How does a small protein grip a helical surface where alanines and larger hydrophobic side chains lie among charged and polar ones? It has to cover the greasy patch while leaving the nearby polar groups with partners or water. Here that surface belongs to the flagellar protein FliJ from Pyrinomonas, and the binder is a 67-residue minibinder.

Target sequence: MKRFRFSLQSVHNLRLTLRECAERELAEKECAVAEAIERLADIQRKQSEATRAYTELMRTGEPKAHEIAICAAYIARLEQQEREARARLAQLERERDLARQKVIEAAQAAETTEKLRERQYAQHRSEVLRLEQQLLDEIATLSVARQLTR

Starting design: MNVLEQLKALIEEAEAENALPPIAMGFLKAFYEEAGKSADDPNDQRQIREVMGTVRAELERRAREAS

Backbone model:
Amino acid sequence: MKRFRFSLQSVHNLRLTLRECAERELAEKECAVAEAIERLADIQRKQSEATRAYTELMRTGEPKAHEIAICAAYIARLEQQEREARARLAQLERERDLARQKVIEAAQAAETTEKLRERQYAQHRSEVLRLEQQLLDEIATLSVARQLTR
Amino acid sequence: MNVLEQLKALIEEAEAENALPPIAMGFLKAFYEEAGKSADDPNDQRQIREVMGTVRAELERRAREAS
């Protein structure tokens, strides 16, 4: 009995490999986005802490100009870092979205060849079953013929 | 010494002399920690030098008053 051989097996294997590569890239980008979100949250926590400390400094007396300048420098640094972290997050989100689209496209390509493979296999299986029935019918006919000649 | 090492040395001097109240010292140390993450950027180096100038001016003022 002839084995099933899918005429586009090499193309299908390549598409499966490309899907796996796209999925790995997406996972990496999702990790990077999560890390960027955590970085932004950390900066925001530090901004909250700095605001509370600055309010305490102003409440407890007459802070000198250099003390205010030092606090303002740290707060300004945090604001700069927040702007940079937001820009980095936005860039990573765009990269993650592009990677997600690549996964969708690779999955669609692999699904197309998988469905063709399933169709060819069903056709092959139907033909094998048809040929087996023909053989069984021929055997039965020959058995009857032998019985009639003896 | 690079600018970040200079800032660290200045922080240690200010701490040893108790030149800044605890809240301001805390901000200075926090600034140092954040500045170390990107100290090679020229804009960051300018910010570090401005903070160092502020602290140095206070240390010099204190030295004049002690003499």

All structures and binding changes here are computed predictions, not measurements. Each trial makes substitutions in the current lead, the best binder so far.

## Trial 1

Q: What verdict would you give N to L at position 43 with Q to I at position 47? Binder N43 grazes target Q80, to which binder Q47 hydrogen-bonds.

A: Unfavourable; predicted binding falls sharply, and the variant cannot be placed reliably. Isoleucine cannot keep the hydrogen bond, a plausible cause, though both substitutions may contribute.

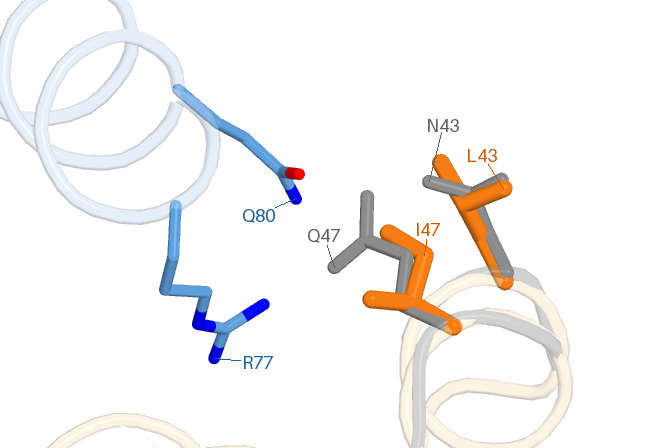
Q to I at position 47 and N to L at position 43, overlaid on the earlier pose, with old side chains gray, new ones orange, and target R77 and Q80 blue. Dashes in these pictures mark polar contacts in a single prediction; the discussion ignores those that don't recur across predictions.

## Trial 2

Q: How would F to M at position 31 with Q to R at position 47 change the interaction? Binder F31 rests against target A73, Y74 and R77; binder Q47 hydrogen-bonds to target Q80.

A: It is predicted to weaken greatly, leaving the arrangement uncertain. Lost aromatic packing or repulsion from target R77 could be responsible.

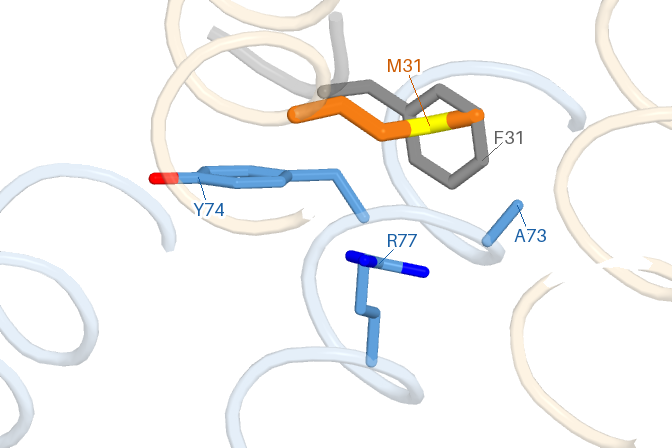
F to M at position 31, with target A73, Y74 and R77.

## Trial 3

Q: True or false: F to Y at position 27 would outperform the current lead. This second-helix ring touches target A50, A53, Y54, C71, Y74 and I75.

A: False; it is predicted to underperform badly. No dependable structure emerges, but a hydroxyl is probably costly to bury in this largely nonpolar patch.

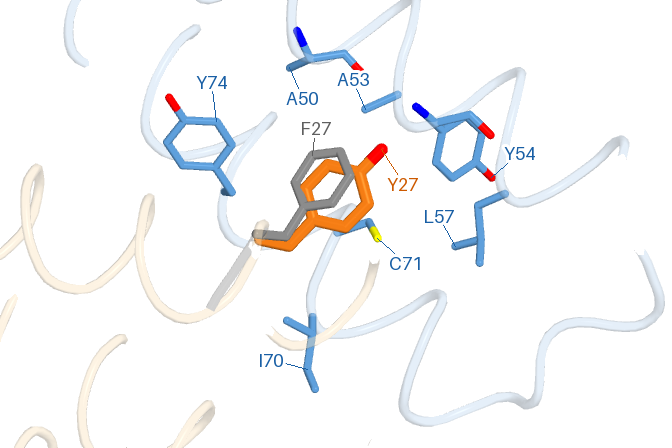
F to Y at position 27, overlaid on the earlier pose, with target Y54, C71 and Y74.

## Trial 4

Q: Could F to A at position 27, in that same hydrophobic patch, weaken the interaction?

A: Yes, modelled binding drops steeply. The placement is unresolved, but alanine likely leaves a gap where the ring sat.

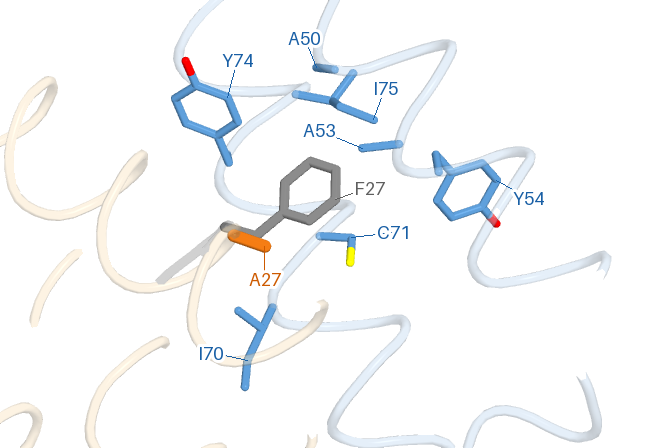
F to A at position 27, with target Y54, C71 and Y74.

## Trial 5

Q: What is your verdict on D to W at position 44 with E to S at position 58? On the binder's third helix, D44 forms a salt bridge with target R77 and hydrogen-bonds to target Q80; binder E58 touches target H66.

A: Unfavourable; predicted binding goes far down, with no trustworthy geometry. Losing the salt bridge may matter, but neither substitution is tested alone.

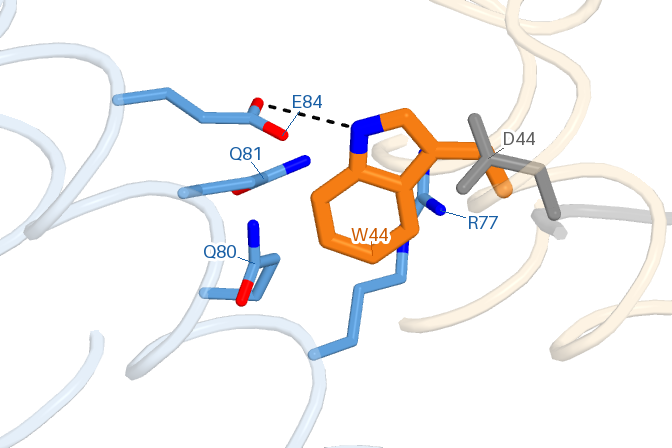
D to W at position 44, with target R77 and Q80.

## Trial 6

Q: How would I to L at position 23 change the interaction? The isoleucine lies against target A53, E56 and L57.

A: It is expected to weaken it. The new contacts are uncertain, but since these side chains are isomers, the fit probably depends on where they branch.

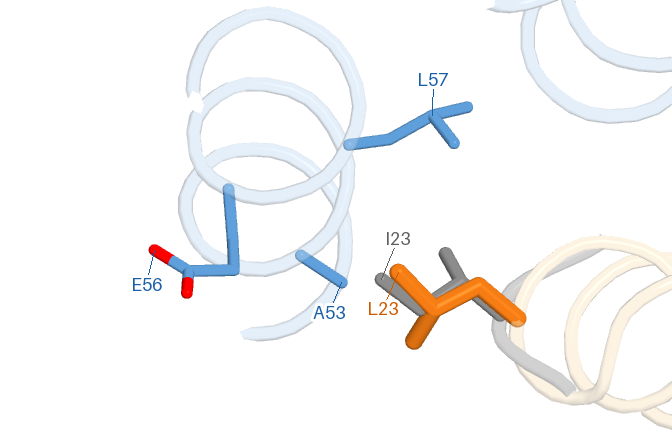
I to L at position 23, with target A53, E56 and L57.

## Trial 7

Q: True or false: Q to S at position 47, the hydrogen-bond partner of target Q80, would beat the current lead.

A: False; predicted binding is weaker, and the complex is poorly defined. Serine is polar but probably too short to reach as glutamine does.

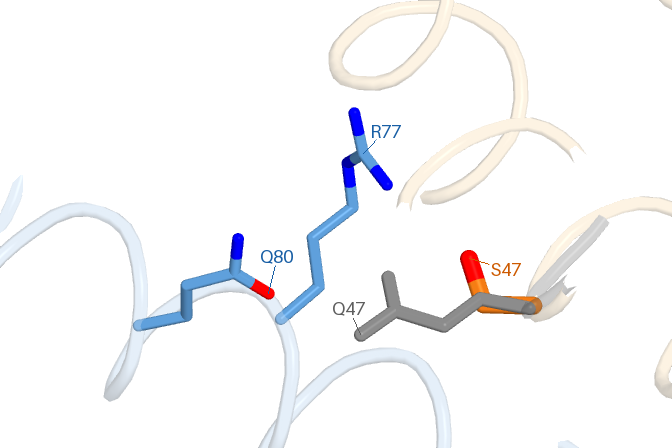
Q to S at position 47, with target R77 and Q80.

## Trial 8

Q: Could E to N at position 34 with R to H at position 61 weaken the interaction? Binder E34 forms salt bridges with target R39 and K46, touches target L78 and hydrogen-bonds to target Q81. Binder R61 sits near the similarly charged target K64.

A: Yes, computed binding declines, without a reliable structure. Here, losing the acid may outweigh any relief of repulsion, though the effects cannot be separated.

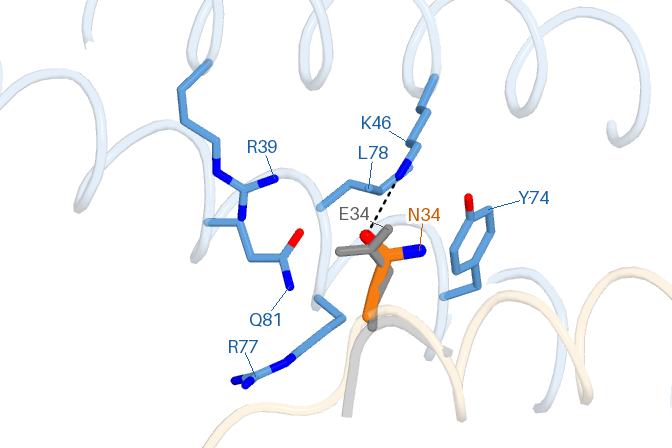
E to N at position 34, with target R39, K46 and Q81.

## Trial 9

Q: What verdict would you give S to E at position 38? This loop serine hydrogen-bonds to target R77.

A: Unfavourable; predicted binding plunges. An acid near arginine looks attractive, and with no credible placement, the contacts do not explain the loss.

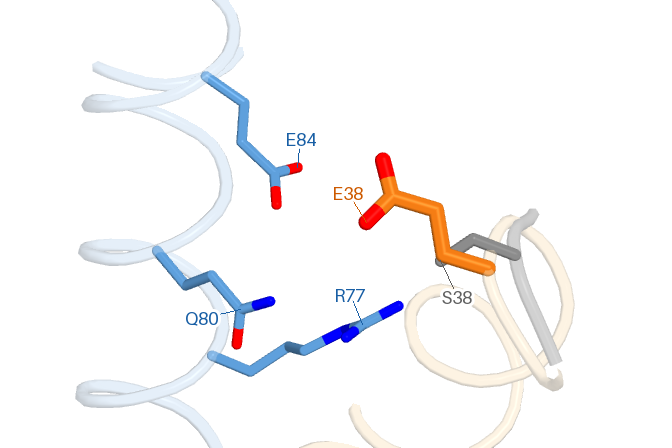
S to E at position 38, with target R77, Q80 and E84.

## Trial 10

Q: How would F to M at position 27 change the interaction? The ring occupies the patch around target Y54, C71 and Y74.

A: It is predicted to strengthen it, and this variant becomes the current lead. Methionine keeps target A50, A53, Y54, C71 and Y74, giving up I75. Its flexible chain may settle more comfortably, supplying bulk that alanine lacks without tyrosine's hydroxyl.

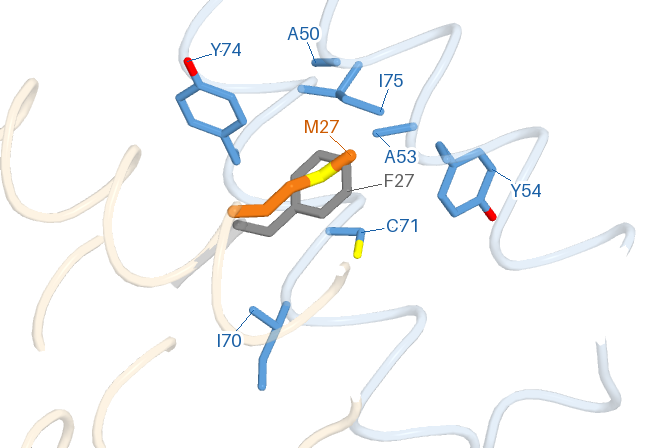
F to M at position 27, with target Y54, C71, Y74 and I75.

## Trial 11

Q: True or false: E to Y at position 34 with T to F at position 54 would outperform the current lead. Binder E34 pairs with target R39 and K46; binder T54 touches target H66 and I70.

A: False; modelled binding is much poorer and the docking uncertain. Crowding at position 54 or lost charge pairing could contribute, but neither is isolated.

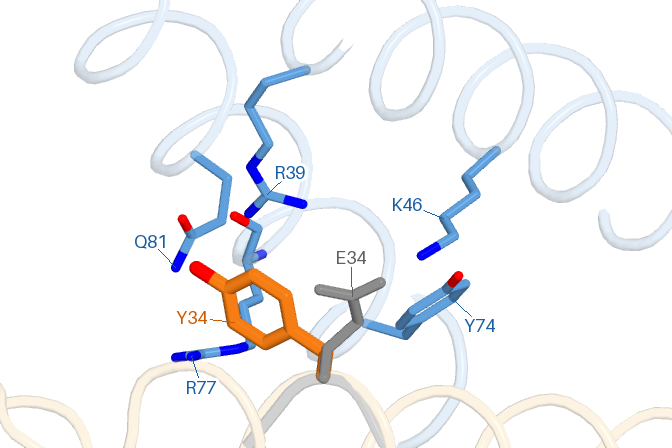
E to Y at position 34, overlaid on the earlier pose, with target R39 and K46.

## Trial 12

Q: Could A to H at position 24 with R to Y at position 61 weaken the interaction? Binder A24 touches target E67, and binder R61 lies near target K64.

A: Yes, the predicted loss is large. No clear arrangement results; histidine may be too big for alanine's space, though the tyrosine could share the blame.

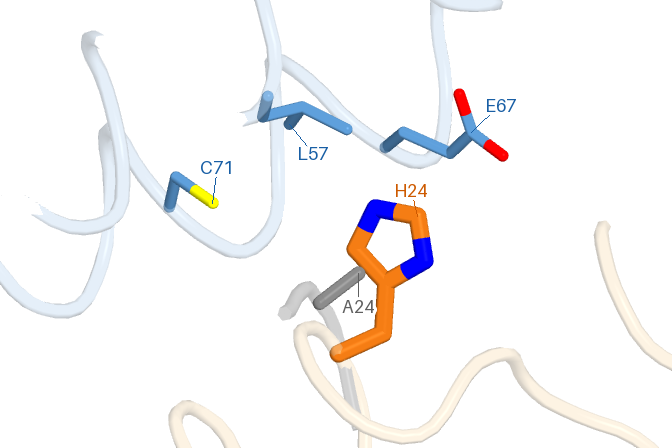
A to H at position 24, with target L57, E67 and C71.

## Trial 13

Q: What is your verdict on E to D at position 34 with K to F at position 37? Binder E34 pairs with target R39 and K46, while the binder's loop residue K37 brings positive charge near both.

A: Favourable; predicted binding goes up, and both substitutions join the current lead. Binder D34 touches target K46, and binder F37 lies against target R77. Binder A35 now touches that arginine, which binder F31 releases, and gains backbone hydrogen bonds to target R77 and Q81. Trading repulsion for packing may explain the gain, but the credit belongs to the pair.

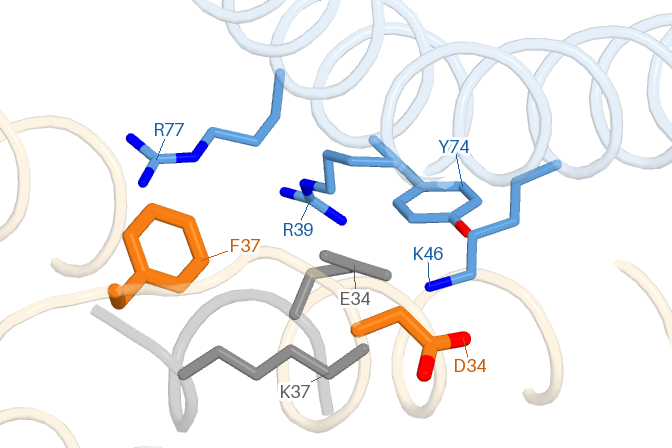
E to D at position 34 and K to F at position 37, with target R39, K46, Y74 and R77.

## Trial 14

Q: How would E to D at position 5 with A to G at position 35 change the interaction? Binder E5, on the first helix, has no lasting target contact. Binder A35 touches target R77, and its backbone bonds to target R77 and Q81.

A: It is predicted to strengthen, and both substitutions carry forward. Glycine keeps those backbone bonds, binder F31 regains target R77, and binder D34 adds hydrogen bonds to target Y74 and, through its backbone, target Q81. Removing the methyl may let the helix nestle closer, although position 5 cannot be ruled out.

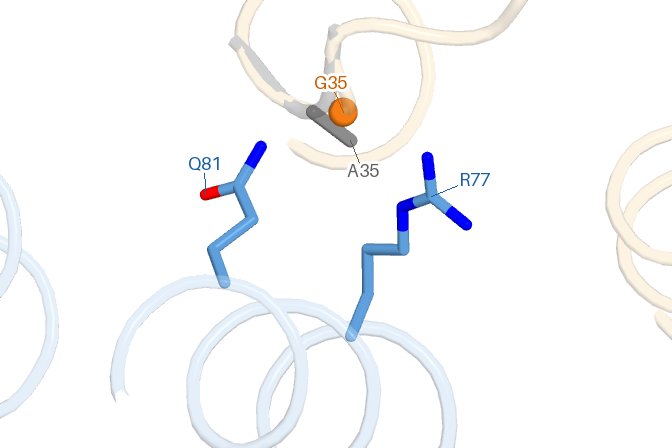
A to G at position 35, with target R77 and Q81.

## Trial 15

Q: True or false: D to Y at position 34 would outperform the current lead. Binder D34 forms a salt bridge with target K46 and hydrogen bonds with target Y74 and Q81.

A: False; the two roughly tie in predicted binding, so aspartate stays. Tyrosine still touches target K46 and keeps the backbone bond to target Q81. Its packing may offset the lost salt bridge and bond to target Y74.

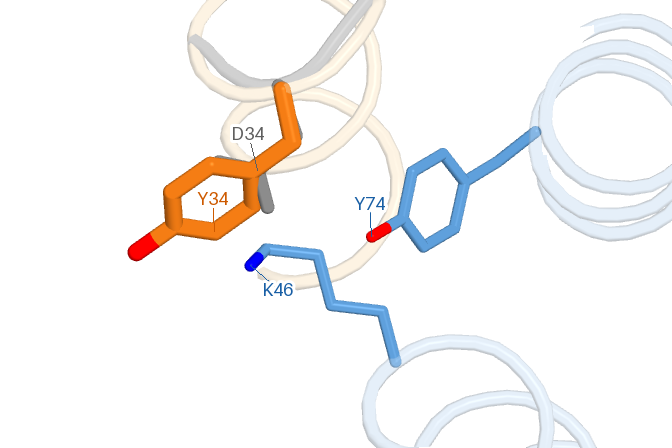
D to Y at position 34, with target K46 and Y74.

## Trial 16

Q: Could F to Y at position 31 weaken the interaction? The ring meets target A73, Y74 and R77.

A: Unlikely; computed binding stays similar, and phenylalanine is kept. The same contacts persist, suggesting that this position has room for a hydroxyl, unlike position 27.

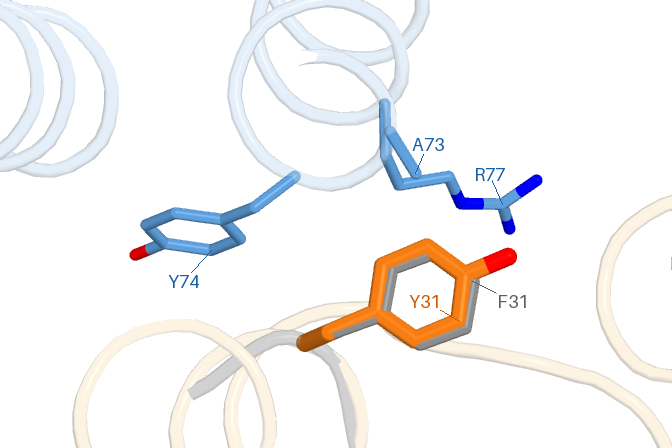
F to Y at position 31, with target A73, Y74 and R77.

## What the predictions favour

The best design comes from trial 14, with a confidently modelled interface and far better predicted binding than the start. It carries the new residues D5, M27, D34, G35 and F37.

Final design: MNVLDQLKALIEEAEAENALPPIAMGMLKAFYEDGGFSADDPNDQRQIREVMGTVRAELERRAREAS

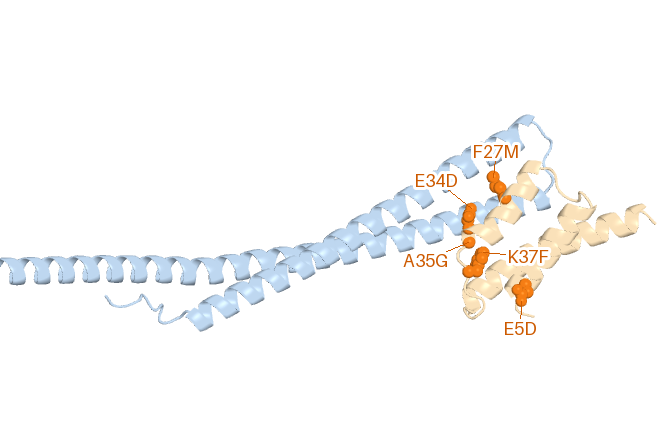
The final complex, with the target pale blue, the binder pale orange and side chains that differ from the start as orange spheres.

The predictions favour a shape-matched hydrophobic face on the binder's second helix: isoleucine at 23, methionine at 27, an aromatic ring at 31 and probably a small residue at 24. Around target R77, Q80 and Q81, they favour keeping binder S38, Q47 and probably D44, and adding G35 and F37, each tested only within a pair. In that setting, binder position 34 accepts aspartate or tyrosine.

They argue against tyrosine or alanine at 27, leucine at 23, glutamate at 38 and serine at 47, and more tentatively against positive charge facing target R39 and K46.